A tryptophan, flanked by glutamates and lysines on a loop near the start of the chain, is the landmark of this site on a DUF4240 domain-containing protein from Hymenobacter. Facing it is a 93-residue helical minibinder. Every structure and every effect on binding described here is a computer prediction, not a measurement.

The target: MEKEWKMDKQYWRSMWLSSIAELTNLDLQIEKWLDASNANPHWGYVEFMCCYFDDVFQGRKYEDFLSDGWISEAEYDCVKDWHELLDAHKAPNNENYNDLAIVNDLEWRRIVAIGVIAKEQLIKLLPSDEASQLRS

The starting binder: ETRREEHARILTQIFNVLWYKTRDPDRPLTLADVEFLADGIEEEVEGEDDEDGRFFRAVADEFLAELRELAAAGSTMGEARRAMREKVEELKR

A model of the two together, with the target as the first chain:
């Protein structure tokens, strides 16, 4: 019997696309990261980055998911450069919980803008249900 | 990948089934949620009688005990997620 909790391709892609949508939506980040009532845990930079790097990748790399057939080379090419910028990003003064400083940081805003371009390219490749997940 | 890294990934996968249903950190943690996690963990440790399996089981028991306390206190999935991440780091040590 297939285990209920077992990760499959479609579930993984849903998490992957959800985290891309969040990390490319500066308005959402400003709304959620700067909302002090959002405290259990705070939906800030750290939480968004953990959803992408820890939950989606779980210590693996895009190359592993390519090898498994869970993403295509074309899809990876859309996000590859953005992913590298995201992975290398350092919050201002290494203050990962200073969400106000991060949303106002020019380097972060640039990374988000690059992500929007990557998202728009990715949408063109996706099946219609997955493309709809990214459109808003 | 070490066996402990694999156990950390397994714990994350089991927890994330619950987390990604609503993606709402303020959603109440329930005892039914904890039972779902306990069942998934028990399935994964079945037959693992070596030192790494015993260690995973010990860490998982601490995690489930903490989650039962959080659920009884009316706490949230967000706090459960924090607890999960602490145990994931403990497994990797």
């Amino acid at each position: 019997m297939e285990k209920e909790w077992k990760m499959d391709k479609q579930y993984w892609r849903s998490m992957w696309l959800s985290s891309i949508a969040e990390l490319t939506n500066l308005d959402l980040q400003i709304e959620k990261w700067l909302d002090a009532s959002n405290a259990n845990p705070h939906w800030g930079y750290v939480e968004f980055m953990c959803c992408y790097f820890d939950d989606v990748f779980q210590g693996r790399k895009y190359e592993d998911f390519l090898s498994d057939g869970w993403i295509s080379e074309a899809e990876y090419d859309c996000v590859k450069d953005w992913h590298e910028l995201l992975d290398a990003h350092k919050a201002p003064n290494n203050e990962n919980y200073n969400d106000l400083a991060i949303v106002n940081d020019l380097e972060w805003r640039r990374i988000v803008a690059i992500g929007v371009i990557a998202k728009e390219q990715l949408i063109k490749l996706l099946p219609s249900d997955e493309a709809s997940q990214l459109r808003s | 990948e070490t066996r402990r890294e694999e156990h950390a990934r397994i714990l994350t996968q089991i927890f994330n089934v619950l987390w990604y249903k609503t993606r709402d950190p303020d959603r109440p943690l329930t005892l039914a949620d904890v039972e779902f996690l306990a069942d998934g963990i028990e399935e994964e440790v079945e037959g693992e009688d070596d030192e790494d399996g015993r260690f995973f089981r010990a860490v998982a028991d601490e995690f489930l005990a903490e989650l039962r306390e959080l659920a009884a206190a009316g706490s949230t999935m967000g706090e459960a997620r924090r607890a999960m991440r602490e145990k994931v780091e403990e497994l990797k040590r």

The binder's first two helices meet that tryptophan, target W5, while its fourth faces the target's acidic E47 and D55. Changes are always to the binder, and each variant is compared with the working design, the best so far.

What does N16P/R23G/E79S/R81H do? It ranks lower, with no reliable pose. Binder N16 had hydrogen-bonded to target Y11 and D55, R23 had paired with target E22, and R81 with target E47 and D55. Losing two arginines could hurt, as could a proline inside the first helix, but the effects cannot be separated.

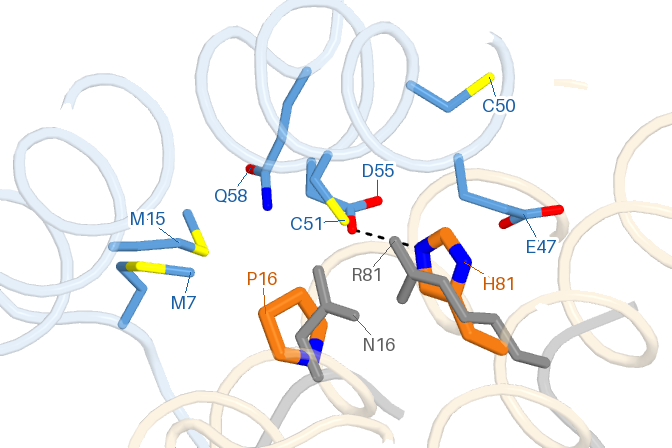
R81H and N16P near target M15, E47 and D55, with old side chains gray, new ones orange and target residues blue. Here and below, any dashes link polar atoms that lie close in one sampled model; the text follows the consensus of the predictions, so the two can differ.

How does R9Y/I14V/E43R/R85A fare? This too ranks lower, and its placement is uncertain. The original residues touched target Q58, W5, K3 and the E47/D55 pair, respectively. Arginine beside the target's positive K3 is one suspect, and the loss of binder R85's salt bridges is another.

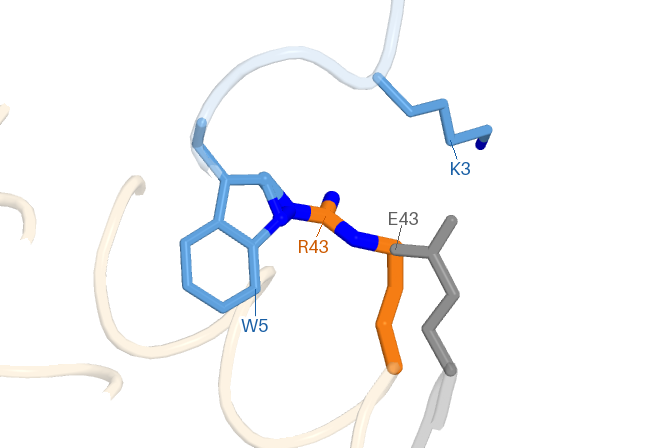
E43R beside target K3 and W5.

What about E79H alone? The variant ranks far higher and becomes the working design. At this fourth-helix position, glutamate only grazed target N40, whereas histidine rests against both N40 and P41. Its compact ring seems to suit that loop, and binder R82 now reaches target P41 too. The gain comes even though binder N16 loses its hydrogen bonds to target Y11 and D55.

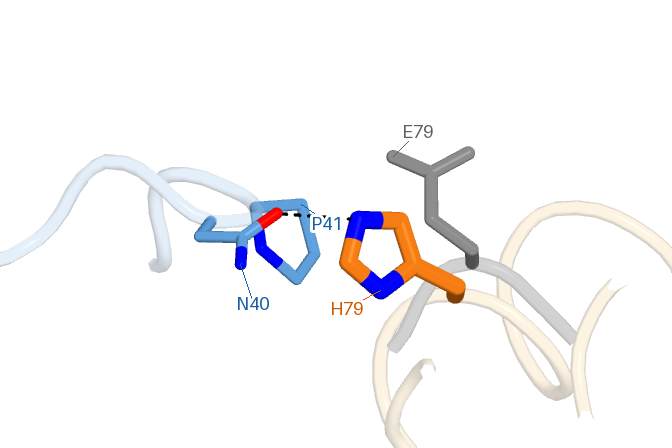
E79H with target N40 and P41.

What happens when R85E reverses a charge? It ranks far lower, and no dependable pose emerges. The arginine lay against target C50, close to the acidic D54 and D55, which probably repel a glutamate.

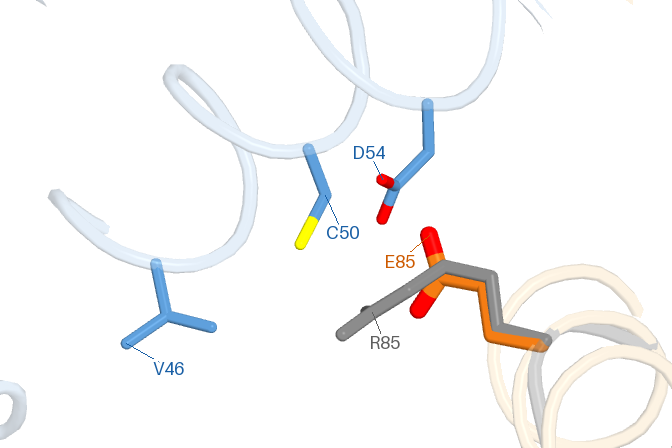
R85E laid onto the earlier pose, near target V46, C50 and D54.

Does K87Y make a difference? It ranks higher and is kept. Neither residue holds a steady contact with the target from this spot on the fourth helix. Elsewhere, binder V17 gains packing on target Y11 and R85 pairs with target D55, while Y20 leaves target M15. Any benefit appears indirect.

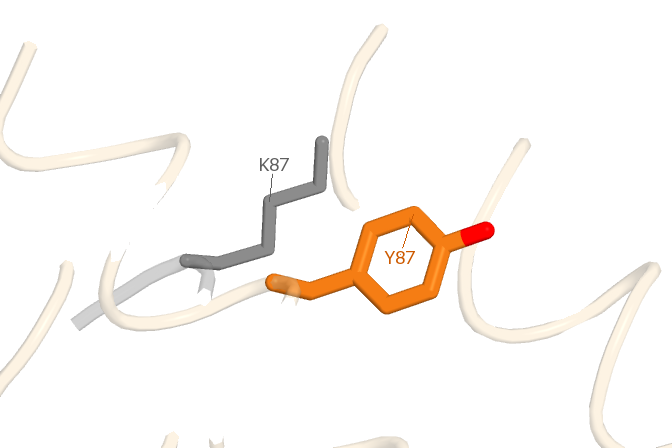
K87Y, with no target residue close enough to draw.

Where does R9A/N16Q/Y20F/E43Y land? Far lower in the ranking, without a trustworthy pose. Binder R9 only brushed the target, but N16 sat against target M7 and M15, Y20 hydrogen-bonded to target Q10, and E43 to target W5. Phenylalanine lacks the hydroxyl for Y20's bond, though that is just one possible cause among four changes.

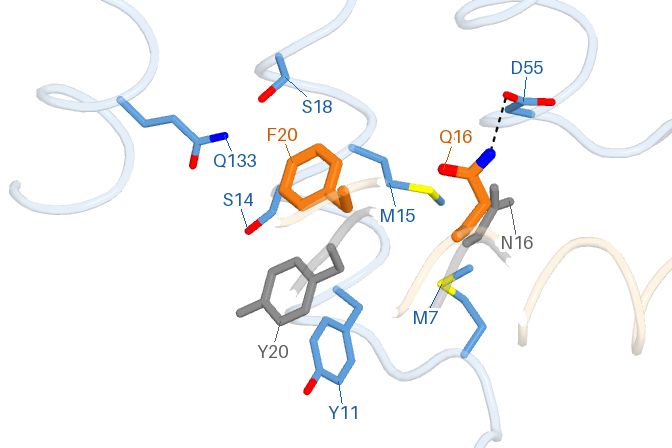
N16Q and Y20F among target M7, Y11, S14 and M15.

And F36W/R81H? The pair ranks higher, and both changes are carried forward. On the second helix, phenylalanine touched only target E4, while the larger tryptophan also covers W5. At binder position 81, histidine trades arginine's salt bridge to target D55 for a hydrogen bond, and packs against target W43. The pose shifts, bringing binder W19 onto that same tryptophan. Either change could be responsible, but R81H, seen earlier in a losing group, is evidently acceptable in this setting.

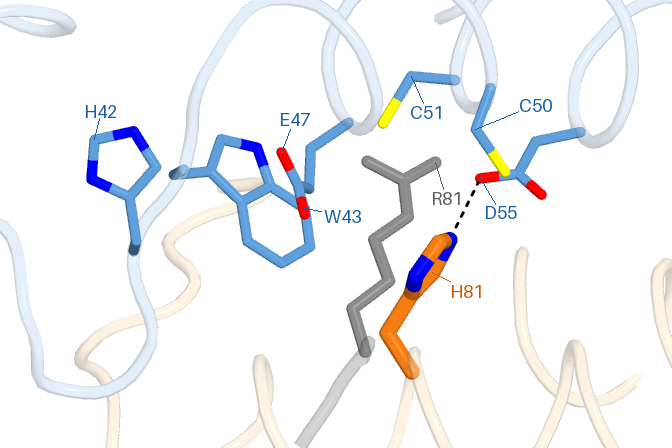
R81H amid target W43, E47, C51 and D55.

What does a smaller ring, W19F, do in the first helix? It ranks far lower. Phenylalanine still touches target W43, but binder N16 loses its packing on target M7 and M15 and its bond to the D55 backbone, despite new contacts with D55 from N16 and Y20. Tryptophan's bulk may set how the whole helix sits.

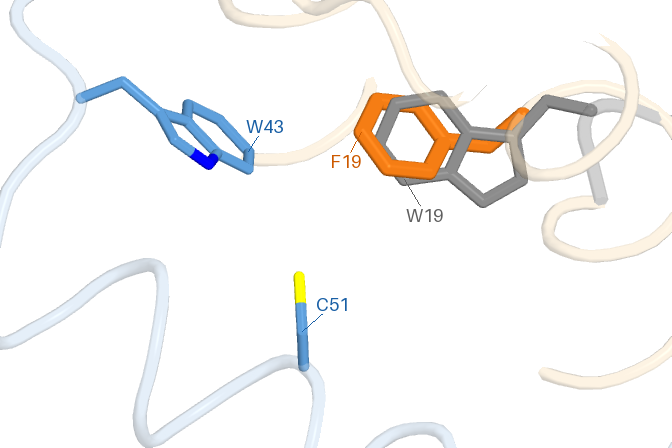
W19F next to target W43 and C51.

How about G40S/R85Q? This variant also ranks far lower. Serine, like the glycine before it, scarcely reaches target W5. Glutamine keeps arginine's contact with target C50, but loses D54 and turns the D55 salt bridge into a hydrogen bond. That fits a preference for positive charge at binder position 85, although the serine may contribute.

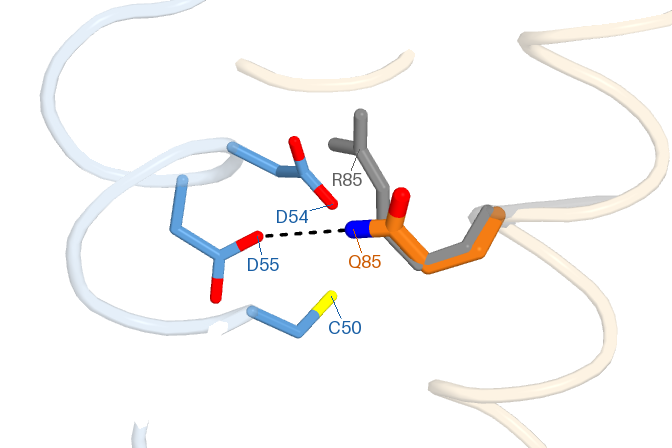
R85Q facing target C50, D54 and D55.

What comes of N16H/V17L? It ranks far lower, with no convincing pose. Binder N16 nestled against target M7 and M15 while bonding to the D55 backbone, and V17 touched target W5 and Y11. Both replacements are larger, so crowding along the first helix is plausible.

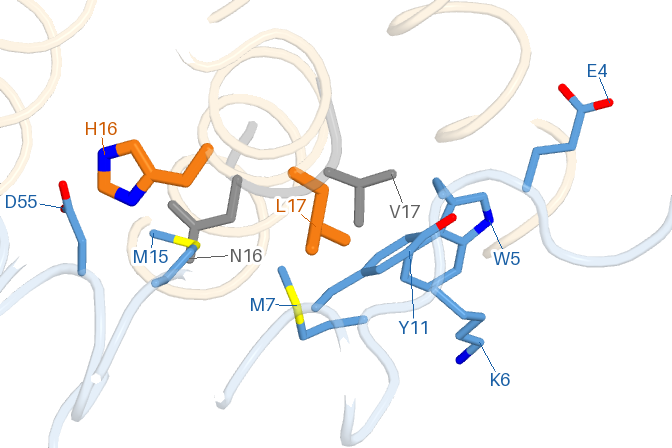
N16H and V17L laid onto the earlier pose, near target W5, M7, Y11 and M15.

How does E44D/H79S compare? It ranks far below the working design. The shorter aspartate stays on target W5 but loses glutamate's salt bridge to target K6. Serine gives up histidine's packing on target P41 and hardly meets N40. Both side chains apparently fall short of their partners, and the earlier gain from E79H makes the missing histidine a likely contributor.

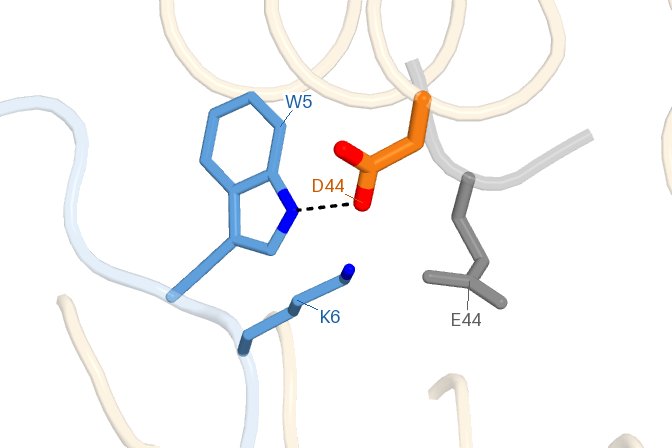
E44D by target W5 and K6, with the old binder laid onto the new pose.

What is the effect of R9N/G40K/E43K/R85A? The ranking falls far lower, and the pose is unresolved. Removing binder R9 takes a positive charge away from target R60, but also removes its packing on Q58. The two lysines arrive near the target's lysine-bearing W5 loop, and alanine cannot replace R85's salt bridge to target D55. Poor charge matching is a reasonable guess.

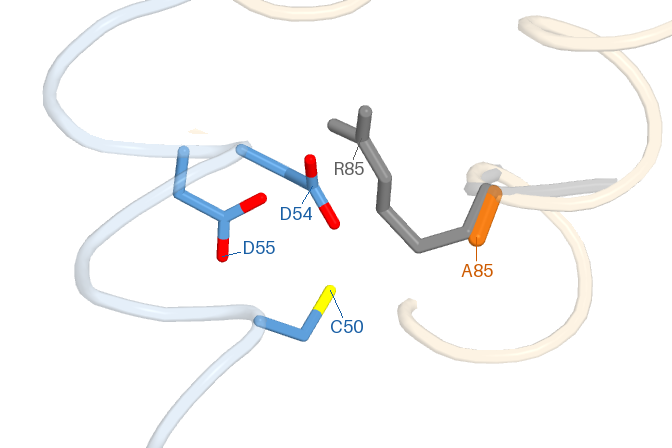
R85A laid onto the earlier pose, opposite target C50, D54 and D55.

Does F55H, in the third helix, matter? It ranks far lower. Neither side chain steadily touches the target, and binder N16's loss of target M7 hardly explains so large a drop. Perhaps the greasy phenylalanine supports the binder's own fold.

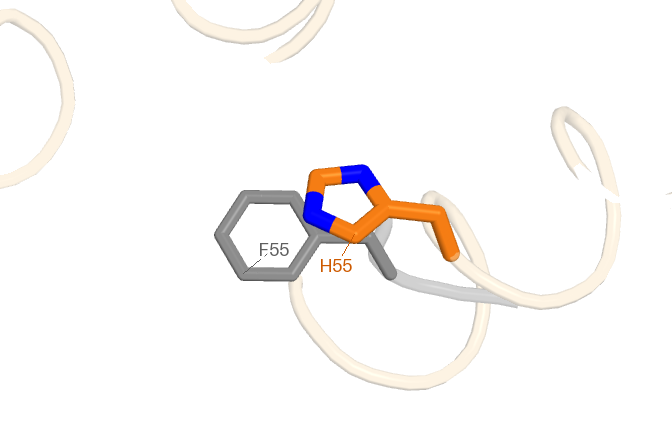
F55H, with the old binder laid onto the new pose and no target residue near enough to draw.

What does R23G/W36F/E42R/H79Y bring? It ranks far lower and yields no credible pose. Binder E42 had no stable contact, but R23 engaged target S18, S19 and E22, W36 covered target E4 and W5, and H79 lay on target N40 and P41. With three contact points altered together, no single one can be blamed.

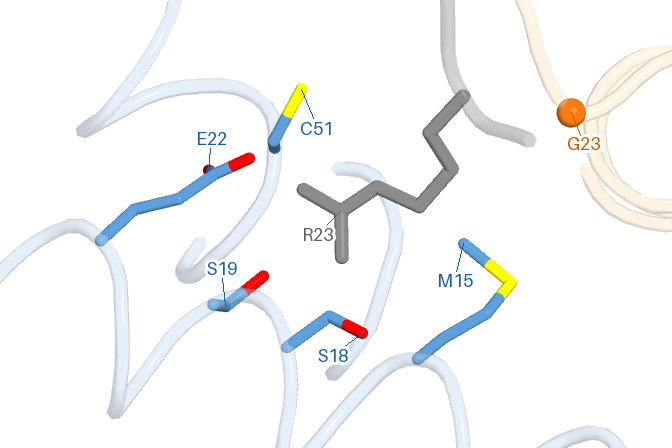
R23G laid onto the earlier pose, near target S18, S19 and E22.

And Y20H/E42A/E48L/M84K? This set ranks higher, and all four changes join the working design. Histidine keeps tyrosine's packing on target Y11, S14 and M15 and adds a hydrogen bond to S14. On the fourth helix, methionine only skimmed target D55, while lysine forms a salt bridge with it. Binder positions 42 and 48 make no lasting contact before or after. The new polar contacts are attractive explanations, but neither is tested alone, and shedding two negative charges could also help against this acidic target.

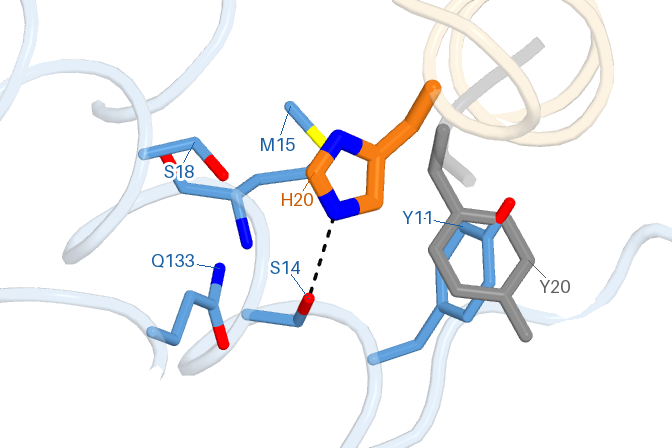
Y20H with target Y11, S14 and M15.

How does R9M/I14V/H81Q/R82N turn out? It ranks lower. Methionine loosens the contact with target Q58, while valine still touches target W5. Glutamine retains the hydrogen bond to target D55 but loses histidine's packing on W43, which binder W19 also leaves. Asparagine swaps R82's salt bridge to target E47 for a hydrogen bond and drops its bond to the H42 backbone. Several losses may add up.

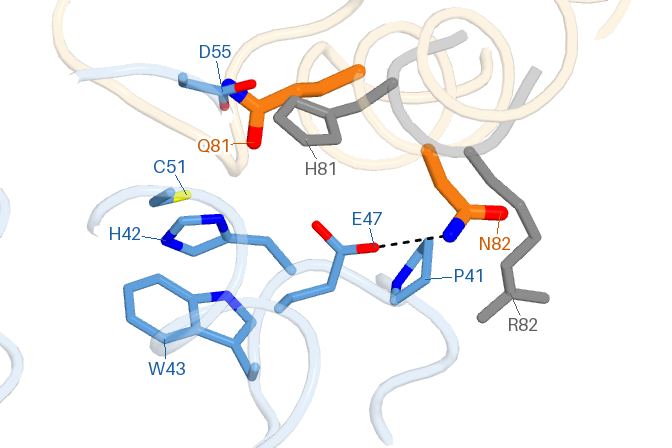
H81Q and R82N around target P41, W43, E47 and D55.

What about V17R/E44M? The result ranks lower. Arginine keeps valine's packing on target W5 and Y11, and adds a salt bridge to D8 and a bond to the E4 backbone. Methionine packs on target K3 and W5 but forfeits the K3 salt bridge. Meanwhile, binder W19 slips off target W43 and C51, so the new contacts may come at the expense of the overall fit.

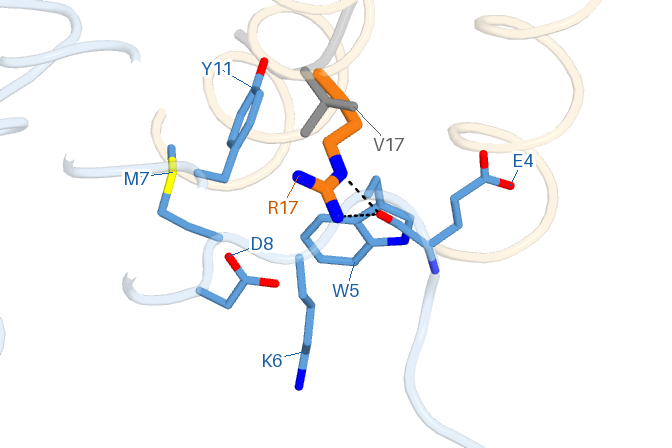
V17R among target E4, W5, D8 and Y11.

What happens with G78H, on the fourth helix? It ranks far lower. Glycine lay just within reach of target P41 and W43, and histidine packs against both. The added contact does not explain the drop, though a bulky side chain may strain a close approach that glycine allows.

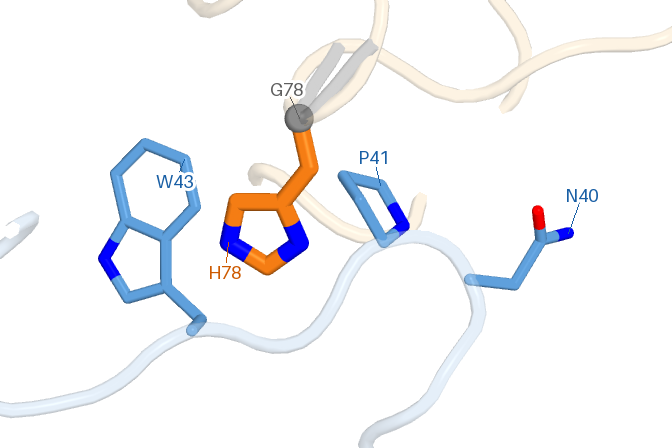
G78H against target N40, P41 and W43.

The best design overall carries Y20H/F36W/E42A/E48L/E79H/R81H/M84K/K87Y. It ranks far higher than the start, and its interface is predicted with confidence.

Its sequence: ETRREEHARILTQIFNVLWHKTRDPDRPLTLADVEWLADGIAEEVEGLDDEDGRFFRAVADEFLAELRELAAAGSTMGHAHRAKREYVEELKR

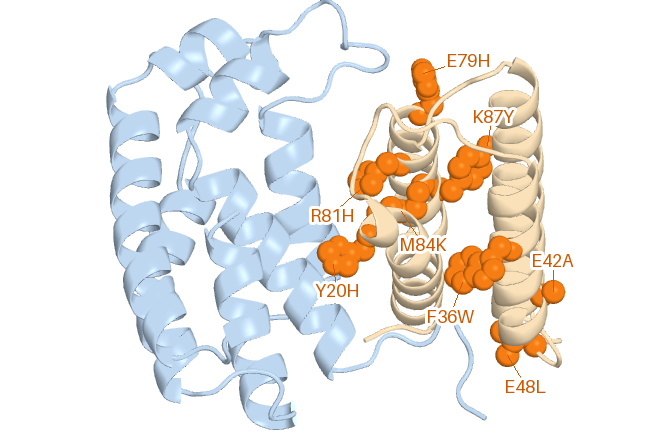
The final complex, with the target pale blue, the binder pale orange and side chains that differ from the start as orange spheres.

So what does this target want? The predictions favor histidine at binder position 79 against target N40 and P41, tryptophan at 19 against target W43, and glycine left at 78. They also favor positive charge facing the target's acids, supplied by binder R23 at E22, R82 at E47, and K84 and R85 near D55, with single-change evidence only at 85.

Grouped changes suggest keeping binder N16 and V17 compact against target M7, M15 and Y11, and retaining H20 at target S14 and H81 between target W43 and D55. Around target W5, they point to binder W36 for packing, with E43 and E44 to meet the nearby lysines. Away from the interface, F55 and Y87 are preferred. The things to avoid are an acid at binder position 85, a smaller ring at 19, bulk at 78, and the assumption that more contacts always mean better predicted binding.